The target is the catalytic subunit of a bacterial molybdopterin synthase.

Target sequence: MKVRLVRGPIDVAEMRARALSPNDGAVSVFEGAVRAEGDPDPIVALEYSAYEEMAIREMEKIREEALGRFAASDVLLVHRLGRLEVGEVSVAVVVAAPHRDAAFAACRFAIDELKAKAPIWKKEIRRGGGGAWVEPVEGA

Starting nanobody, numbered sequentially along the chain: QVQLQESGGGLVQAGGSLRLSCAASGNTSSIIVTGWYRQAPGKEREFVAAITSRGRTFYADSVKGRFTISRDNAKNTVYLQMNSLKPEDTAVYYCASNPGEYWGQGTQVTVSS

Here is the predicted structure of the unmutated complex.
Amino acid sequence: MKVRLVRGPIDVAEMRARALSPNDGAVSVFEGAVRAEGDPDPIVALEYSAYEEMAIREMEKIREEALGRFAASDVLLVHRLGRLEVGEVSVAVVVAAPHRDAAFAACRFAIDELKAKAPIWKKEIRRGGGGAWVEPVEGA
Amino acid sequence: QVQLQESGGGLVQAGGSLRLSCAASGNTSSIIVTGWYRQAPGKEREFVAAITSRGRTFYADSVKGRFTISRDNAKNTVYLQMNSLKPEDTAVYYCASNPGEYWGQGTQVTVSS
Repeated sequence: MKVRLVRGPIDVAEMRARALSPNDGAVSVFEGAVRAEGDPDPIVALEYSAYEEMAIREMEKIREEALGRFAASDVLLVHRLGRLEVGEVSVAVVVAAPHRDAAFAACRFAIDELKAKAPIWKKEIRRGGGGAWVEPVEGA
Repeated sequence: QVQLQESGGGLVQAGGSLRLSCAASGNTSSIIVTGWYRQAPGKEREFVAAITSRGRTFYADSVKGRFTISRDNAKNTVYLQMNSLKPEDTAVYYCASNPGEYWGQGTQVTVSS
């Protein structure tokens, strides 16, 4: 599967291995990780949820557009759902291409579009308890 | 601590229109997305449409072009305008806010052929 929603850890090394072919000279990898943000009540975990069928559909459209706009050979998108602790990877994009310019451009395009368009939300869980759902902002 | 109340369901002839309302009360500032789901007898609940607090909309393919979701922030109410209704749209329609966090009681929509 080139596009996936998963509930366990993302195997980025496996994604990278699947993406490369003999004709590719570059791989670009983006990993989004949960960070401890906020003072004095920092985030300790995120909970990701999605409209899953719509999320897969949007991610497939993004993959197809990235392949159509850039000279990339393959684009893989994986997003993790459920509870993630600080430091865990929530999203990975892997792009293989003959040359580095396409690898960078397609990877940047894919992650920016995923954050802007996919119906995936996060709930910030803080040390003091309580959680708040956060609407994704474009470009963030 | 958010309560959702649907209204506007009923019986309508195929080709007709209905507008569903989902009124929210309580801590409504915590709502980031509100959506409509439906469940026909013997079927699983399925996604219909959603609108985010910033106004971005999502639609299931089966309703795209026929249904429109909108929001009136002053009334804390989300609307689902359902046009060109078909018998297969017959279901109980549920309003839900934030992924799986708050649910309304449901409103019956019946489309006669």

All structures and binding outcomes here are computed predictions, and none has been measured in an experiment.

## Candidate 1

How does changing the binder's serine 53 to aspartate and arginine 54 to isoleucine, both in CDR2, compare with the starting design, our first reference?

Result: It comes out far behind in the prediction, with no reliable pose. Ser53 hydrogen-bonded to target Glu135, and Arg54 formed a salt bridge with it. Removing a positive charge and adding a negative one probably repels that glutamate.

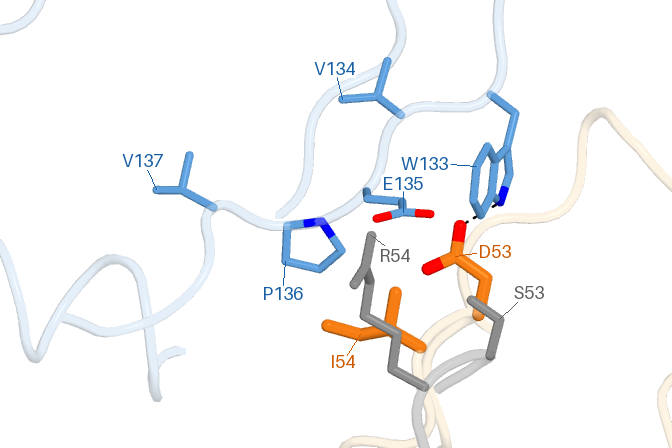
Serine 53 to aspartate and arginine 54 to isoleucine near target Glu135, with old side chains gray, new ones orange and target residues blue. Only one of the repeated predictions is pictured each time, with dashes for its possible hydrogen bonds; the discussion ignores those that don't recur across predictions.

## Candidate 2

What about threonine 52 to tyrosine with arginine 54 to asparagine?

Result: The prediction puts it far behind and cannot place it confidently. Both original residues touched target Glu135. Asparagine cannot keep the salt bridge, and tyrosine may be too bulky.

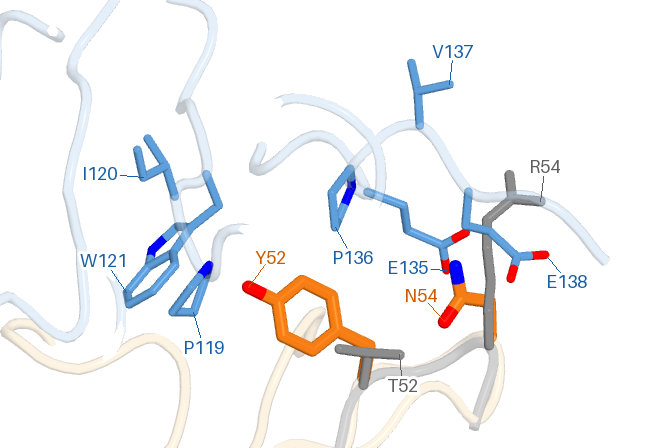
Threonine 52 to tyrosine and arginine 54 to asparagine near target Trp121 and Glu135.

## Candidate 3

What follows from glycine 35 to tyrosine in CDR1 and proline 99 to asparagine in CDR3?

Result: This candidate falls far behind, without a dependable pose. Pro99 lay against target Ser49, Trp121 and Trp133, a largely aromatic patch that may disfavor a polar amide. Gly35 only grazed target Tyr51, but a ring there might crowd it.

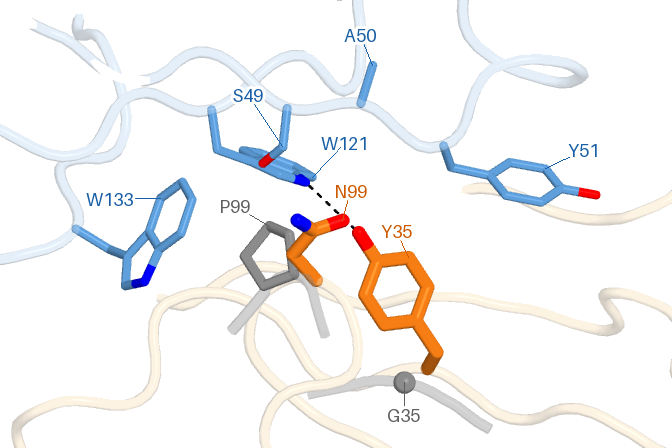
Proline 99 to asparagine and glycine 35 to tyrosine near target Tyr51, Trp121 and Trp133.

## Candidate 4

How does tyrosine 59 to aspartate in CDR2 fare alongside proline 99 to phenylalanine?

Result: It comes out ahead in the prediction and becomes the reference. Phe99 keeps proline's partners and adds target Ala50 and Tyr51, while Asp59 only skims target Met54 and Arg57. Nearby packing shifts, with both gains and losses. Better filling of the aromatic patch is a plausible cause, though neither substitution is tested alone.

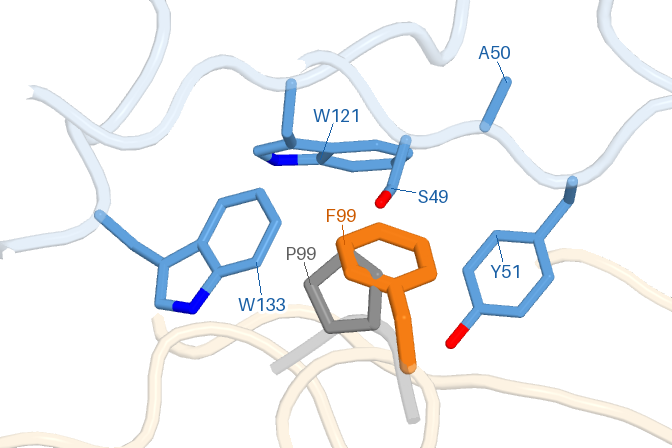
Proline 99 to phenylalanine among target Ser49, Ala50, Tyr51, Trp121 and Trp133.

## Candidate 5

What happens with valine 33 to phenylalanine in CDR1 plus serine 53 to aspartate?

Result: The candidate lands far behind, and its placement is uncertain. Val33 rested on target Tyr51, where a ring may not fit. Asp53 again puts an acid where serine bonded to target Glu135.

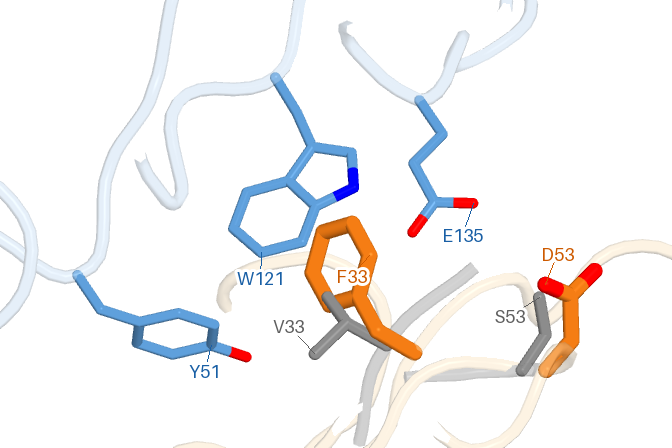
Valine 33 to phenylalanine and serine 53 to aspartate with target Tyr51, Trp121 and Glu135.

## Candidate 6

Where do threonine 34 to tryptophan in CDR1 and phenylalanine 99 to lysine leave the design?

Result: They leave it far behind in the prediction, with no trustworthy pose. Lysine brings charge to the target's aromatic patch in place of a well-packed ring. Thr34 scarcely met target Tyr51, so tryptophan might instead disturb the binder's own fold.

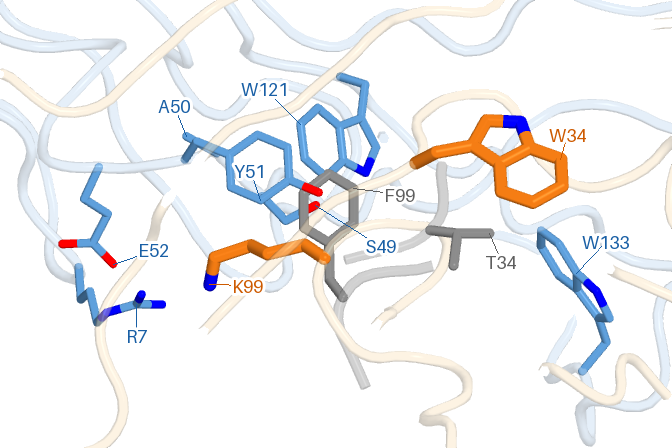
Phenylalanine 99 to lysine and threonine 34 to tryptophan near target Tyr51, Trp121 and Trp133.

## Candidate 7

What is the effect of valine 33 to isoleucine with glutamate 101 to leucine in CDR3?

Result: The pair comes out far behind, and no clear pose emerges. Leucine cannot reproduce Glu101's salt bridge to target Lys123 or its hydrogen bond to target Trp133. That seems the bigger disruption, although isoleucine could crowd target Tyr51.

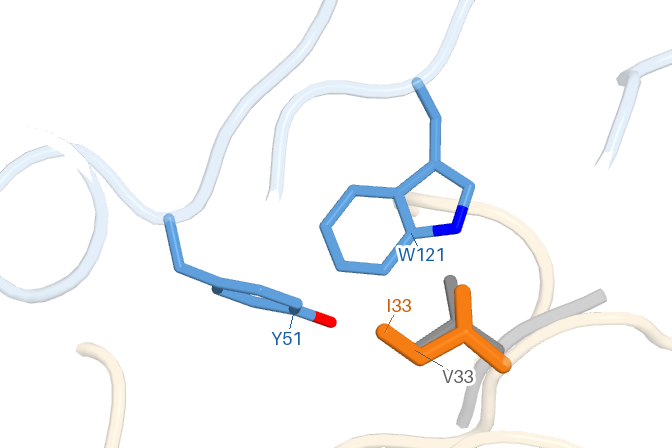
Valine 33 to isoleucine beside target Tyr51 and Trp121.

## Candidate 8

How do aspartate 59 to valine and phenylalanine 99 to tryptophan compare with the reference?

Result: The prediction places them far behind. Trp99 keeps phenylalanine's partners except target Ala50, and Val59 loses a faint contact with target Arg57. The larger ring may fit poorly, but these small differences do not explain so large a drop.

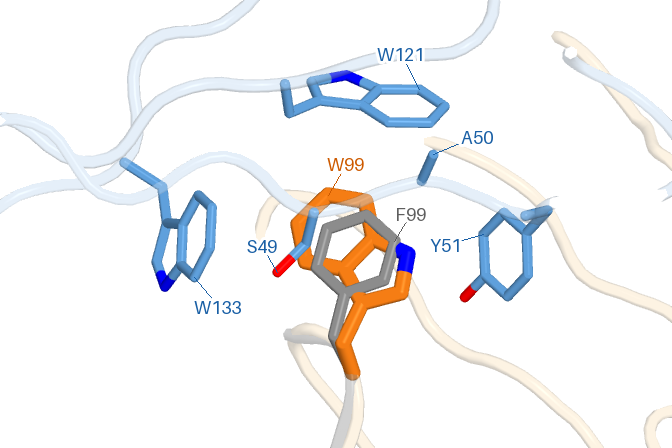
Phenylalanine 99 to tryptophan among target Ser49, Ala50, Tyr51, Trp121 and Trp133.

## Candidate 9

What comes of threonine 52 to serine and phenylalanine 58 to isoleucine, both in CDR2?

Result: This candidate comes out ahead and is the new reference. Ile58 keeps target Met54, Pro119 and Trp121 and adds Tyr51, while Ser52 sits more loosely against Trp121. The binder's Ile32, Val33 and Arg56 also gain packing, so the smaller side chains may let their neighbors settle closer.

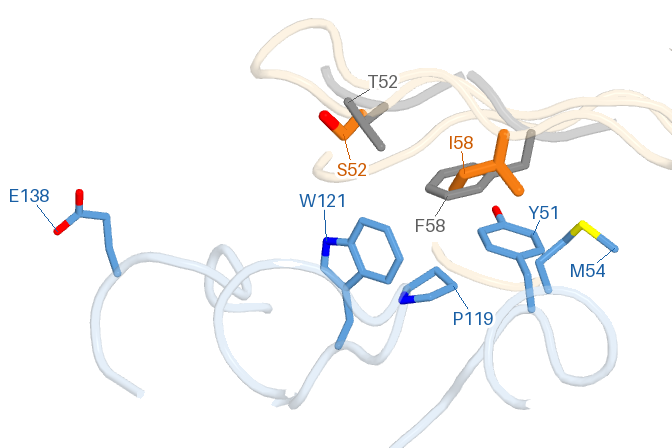
Phenylalanine 58 to isoleucine and threonine 52 to serine near target Tyr51, Met54, Pro119 and Trp121.

## Candidate 10

What if arginine 56 to glycine in CDR2 accompanies asparagine 98 to arginine in CDR3?

Result: The design drops far behind in the prediction and lacks a convincing pose. Arg56 lay along target Lys117 and hydrogen-bonded to its backbone, which glycine has no side chain to do. Asn98 rested on target Trp133, where arginine may be too long.

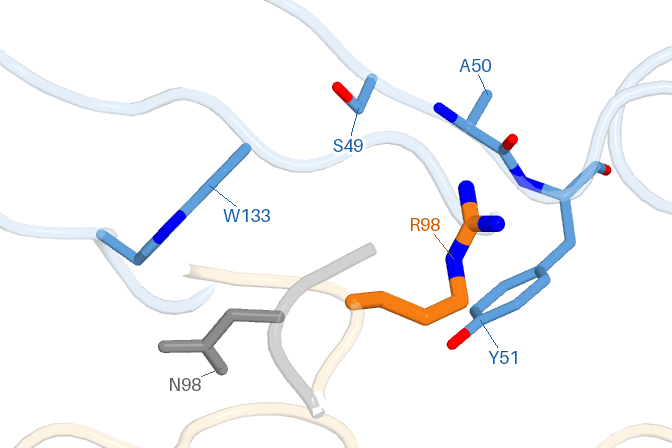
Asparagine 98 to arginine near target Tyr51 and Trp133, with the variant overlaid on the earlier design's pose.

## Candidate 11

And arginine 56 to glycine with isoleucine 58 to phenylalanine?

Result: It comes out behind. Gly56 makes no lasting contact, whereas Phe58 keeps all of isoleucine's partners, pointing to the lost arginine as the likelier cause. The binder's Ile32 and Val33 also lose some packing, and its Lys64 sits near the like charge of target Arg57.

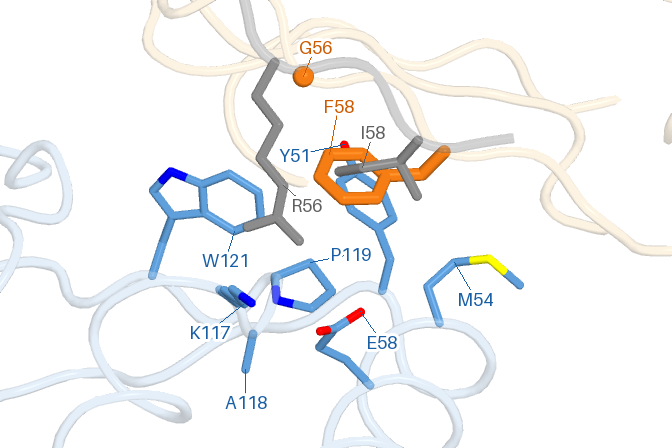
Isoleucine 58 to phenylalanine and arginine 56 to glycine near target Met54, Lys117, Pro119 and Trp121.

## Candidate 12

How does the prediction treat serine 53 to arginine with isoleucine 58 to tryptophan?

Result: The candidate comes out ahead and takes over as the reference. Arg53 turns a hydrogen bond with target Glu135 into a salt bridge. Trp58 trades target Tyr51 for Glu58 while keeping Met54, Pro119 and Trp121. The binder's Arg56 gains a salt bridge to target Glu58 and its Asp59 a backbone hydrogen bond with target Arg57, although its Ile32 loses some packing. Charge pairing and the broader ring may both contribute.

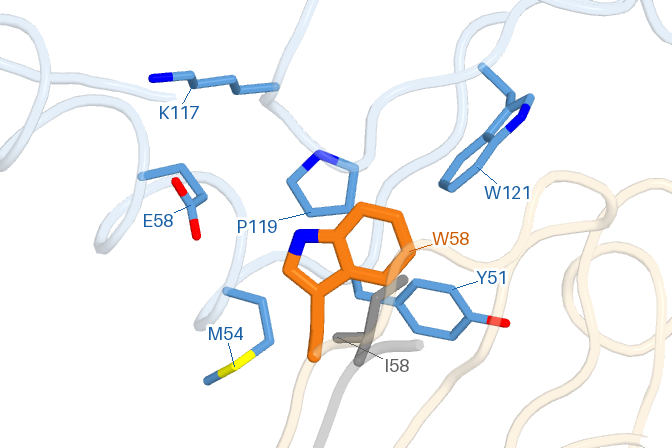
Isoleucine 58 to tryptophan near target Met54, Glu58, Pro119 and Trp121.

## Candidate 13

What do arginine 54 to histidine and arginine 56 to glutamate do?

Result: They put the design far behind in the prediction. His54 only brushes target Glu135, against which arginine packed. Glu56 loses the contacts with target Glu58 and Lys117, plausibly because the two glutamates repel. A salt bridge from binder Asp59 to target Arg57 also disappears.

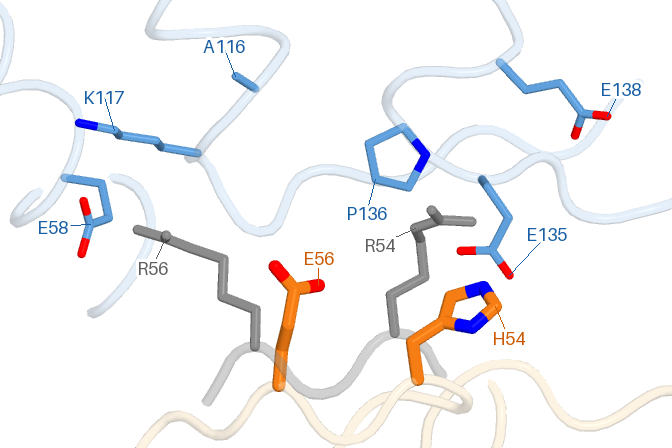
Arginine 56 to glutamate and arginine 54 to histidine near target Glu58, Lys117 and Glu135.

## Candidate 14

How about isoleucine 32 to tryptophan in CDR1 with arginine 56 to glutamine?

Result: This pair comes out far behind. Ile32 lay on target Trp121 and Trp133, but Trp32 rests on Glu135 instead, perhaps displacing binder Arg53, whose salt bridge is lost. Gln56 hydrogen-bonds to the backbone of target Ala116 but cannot form arginine's salt bridge to target Glu58.

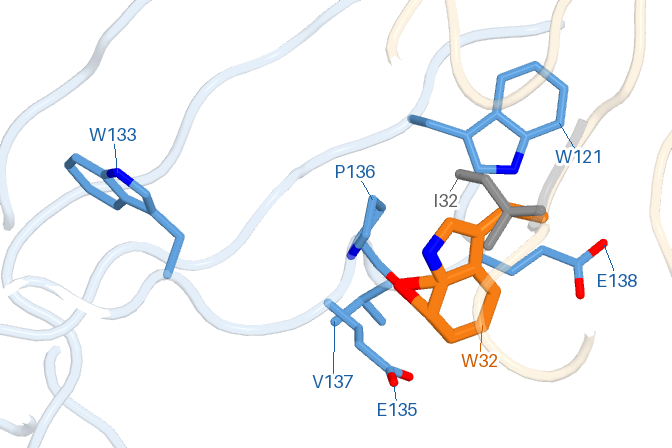
Isoleucine 32 to tryptophan near target Trp121, Trp133 and Glu135.

## Candidate 15

Where does tryptophan 58 to phenylalanine with phenylalanine 99 to valine stand?

Result: It stands behind the reference in the prediction. Phe58 retains only target Pro119, Val99 loses target Ala50 and Trp133, and binder Asp59 loses its salt bridge. The smaller side chains probably leave both patches underfilled.

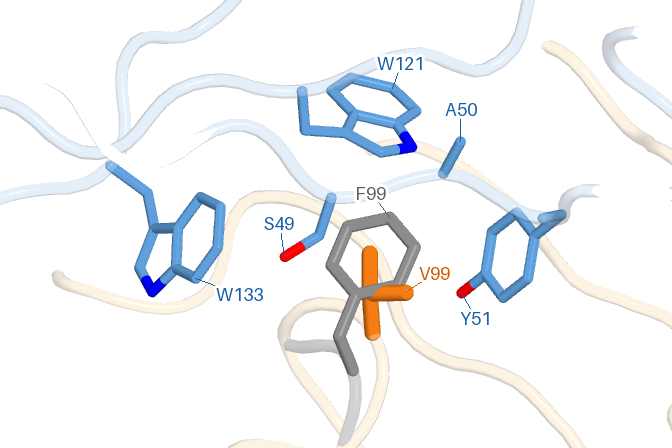
Phenylalanine 99 to valine among target Ser49, Ala50, Tyr51, Trp121 and Trp133.

## Candidate 16

What results from arginine 53 to glutamate and glutamate 101 to tyrosine?

Result: The candidate comes out far behind, with no settled pose. Each substitution removes a salt bridge partner, one for target Glu135 and one for target Lys123. Glu53 may also repel target Glu135.

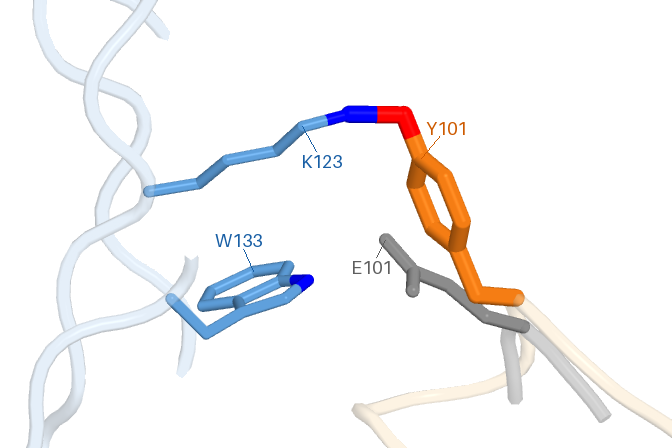
Glutamate 101 to tyrosine beside target Lys123 and Trp133.

## Candidate 17

How does arginine 54 to histidine fare with glutamate 101 to aspartate?

Result: The prediction puts it behind. Asp101 preserves the bonds to target Lys123 and Trp133 but no longer packs on that tryptophan. His54 hardly reaches target Glu135, and binder Ser52 loses its packing on target Trp121. Shorter reach at either substituted position could be responsible.

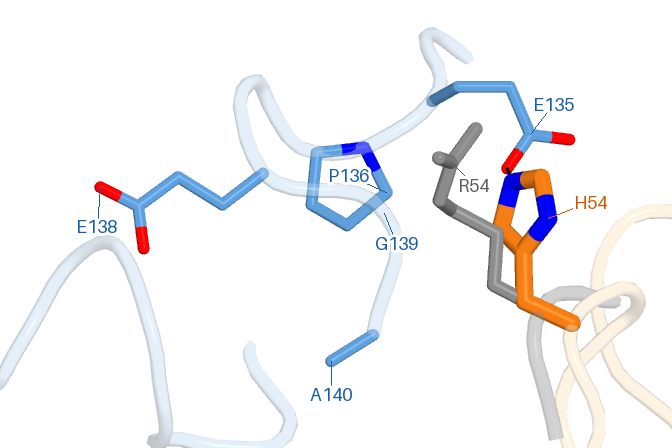
Arginine 54 to histidine near target Glu135, Pro136 and Glu138.

## What the predictions favor

The best design is candidate 12, which comes out far ahead of the start and has a confidently predicted interface. It carries Ser52, Arg53, Trp58, Asp59 and Phe99.

Final sequence: QVQLQESGGGLVQAGGSLRLSCAASGNTSSIIVTGWYRQAPGKEREFVAAISRRGRTWDADSVKGRFTISRDNAKNTVYLQMNSLKPEDTAVYYCASNFGEYWGQGTQVTVSS

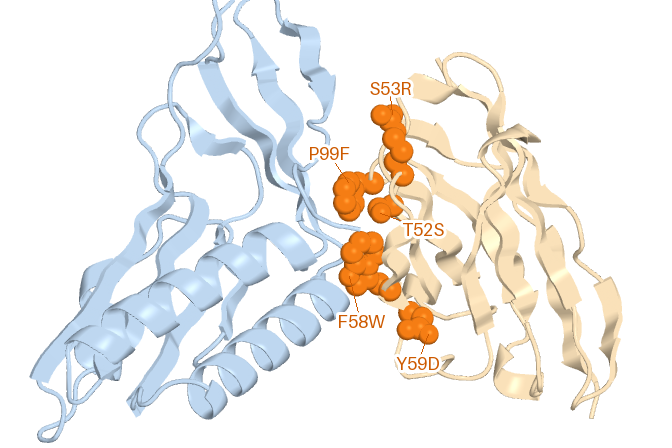
The final complex, with the target pale blue, the binder pale orange and side chains that differ from the start as orange spheres.

Because substitutions come in pairs, preferences at single positions are inferences. The predictions favor a nonpolar center over target Tyr51, Met54, Pro119, Trp121 and Trp133. In the binder, that means phenylalanine at 99, tryptophan at 58 and the modestly sized Ile32 and Val33, supported by Phe47, Ala50, Ser52 and Asn98.

Around that center they favor matched charges. Binder Arg53 and Arg54 face target Glu135, and binder Arg56 reaches target Glu58 and the Lys117 backbone. The binder's Asp59 and Asp61 pair with target Arg57, and its Glu101 with target Lys123.

The substitutions to avoid, on these predictions, are acids at binder positions 53 and 56, replacements for Arg54, Arg56 or Glu101, and polar or charged residues at 99, where tryptophan and valine also trail. Bulky rings at 32 to 35 or at 52 likewise appear only in candidates that come out far behind.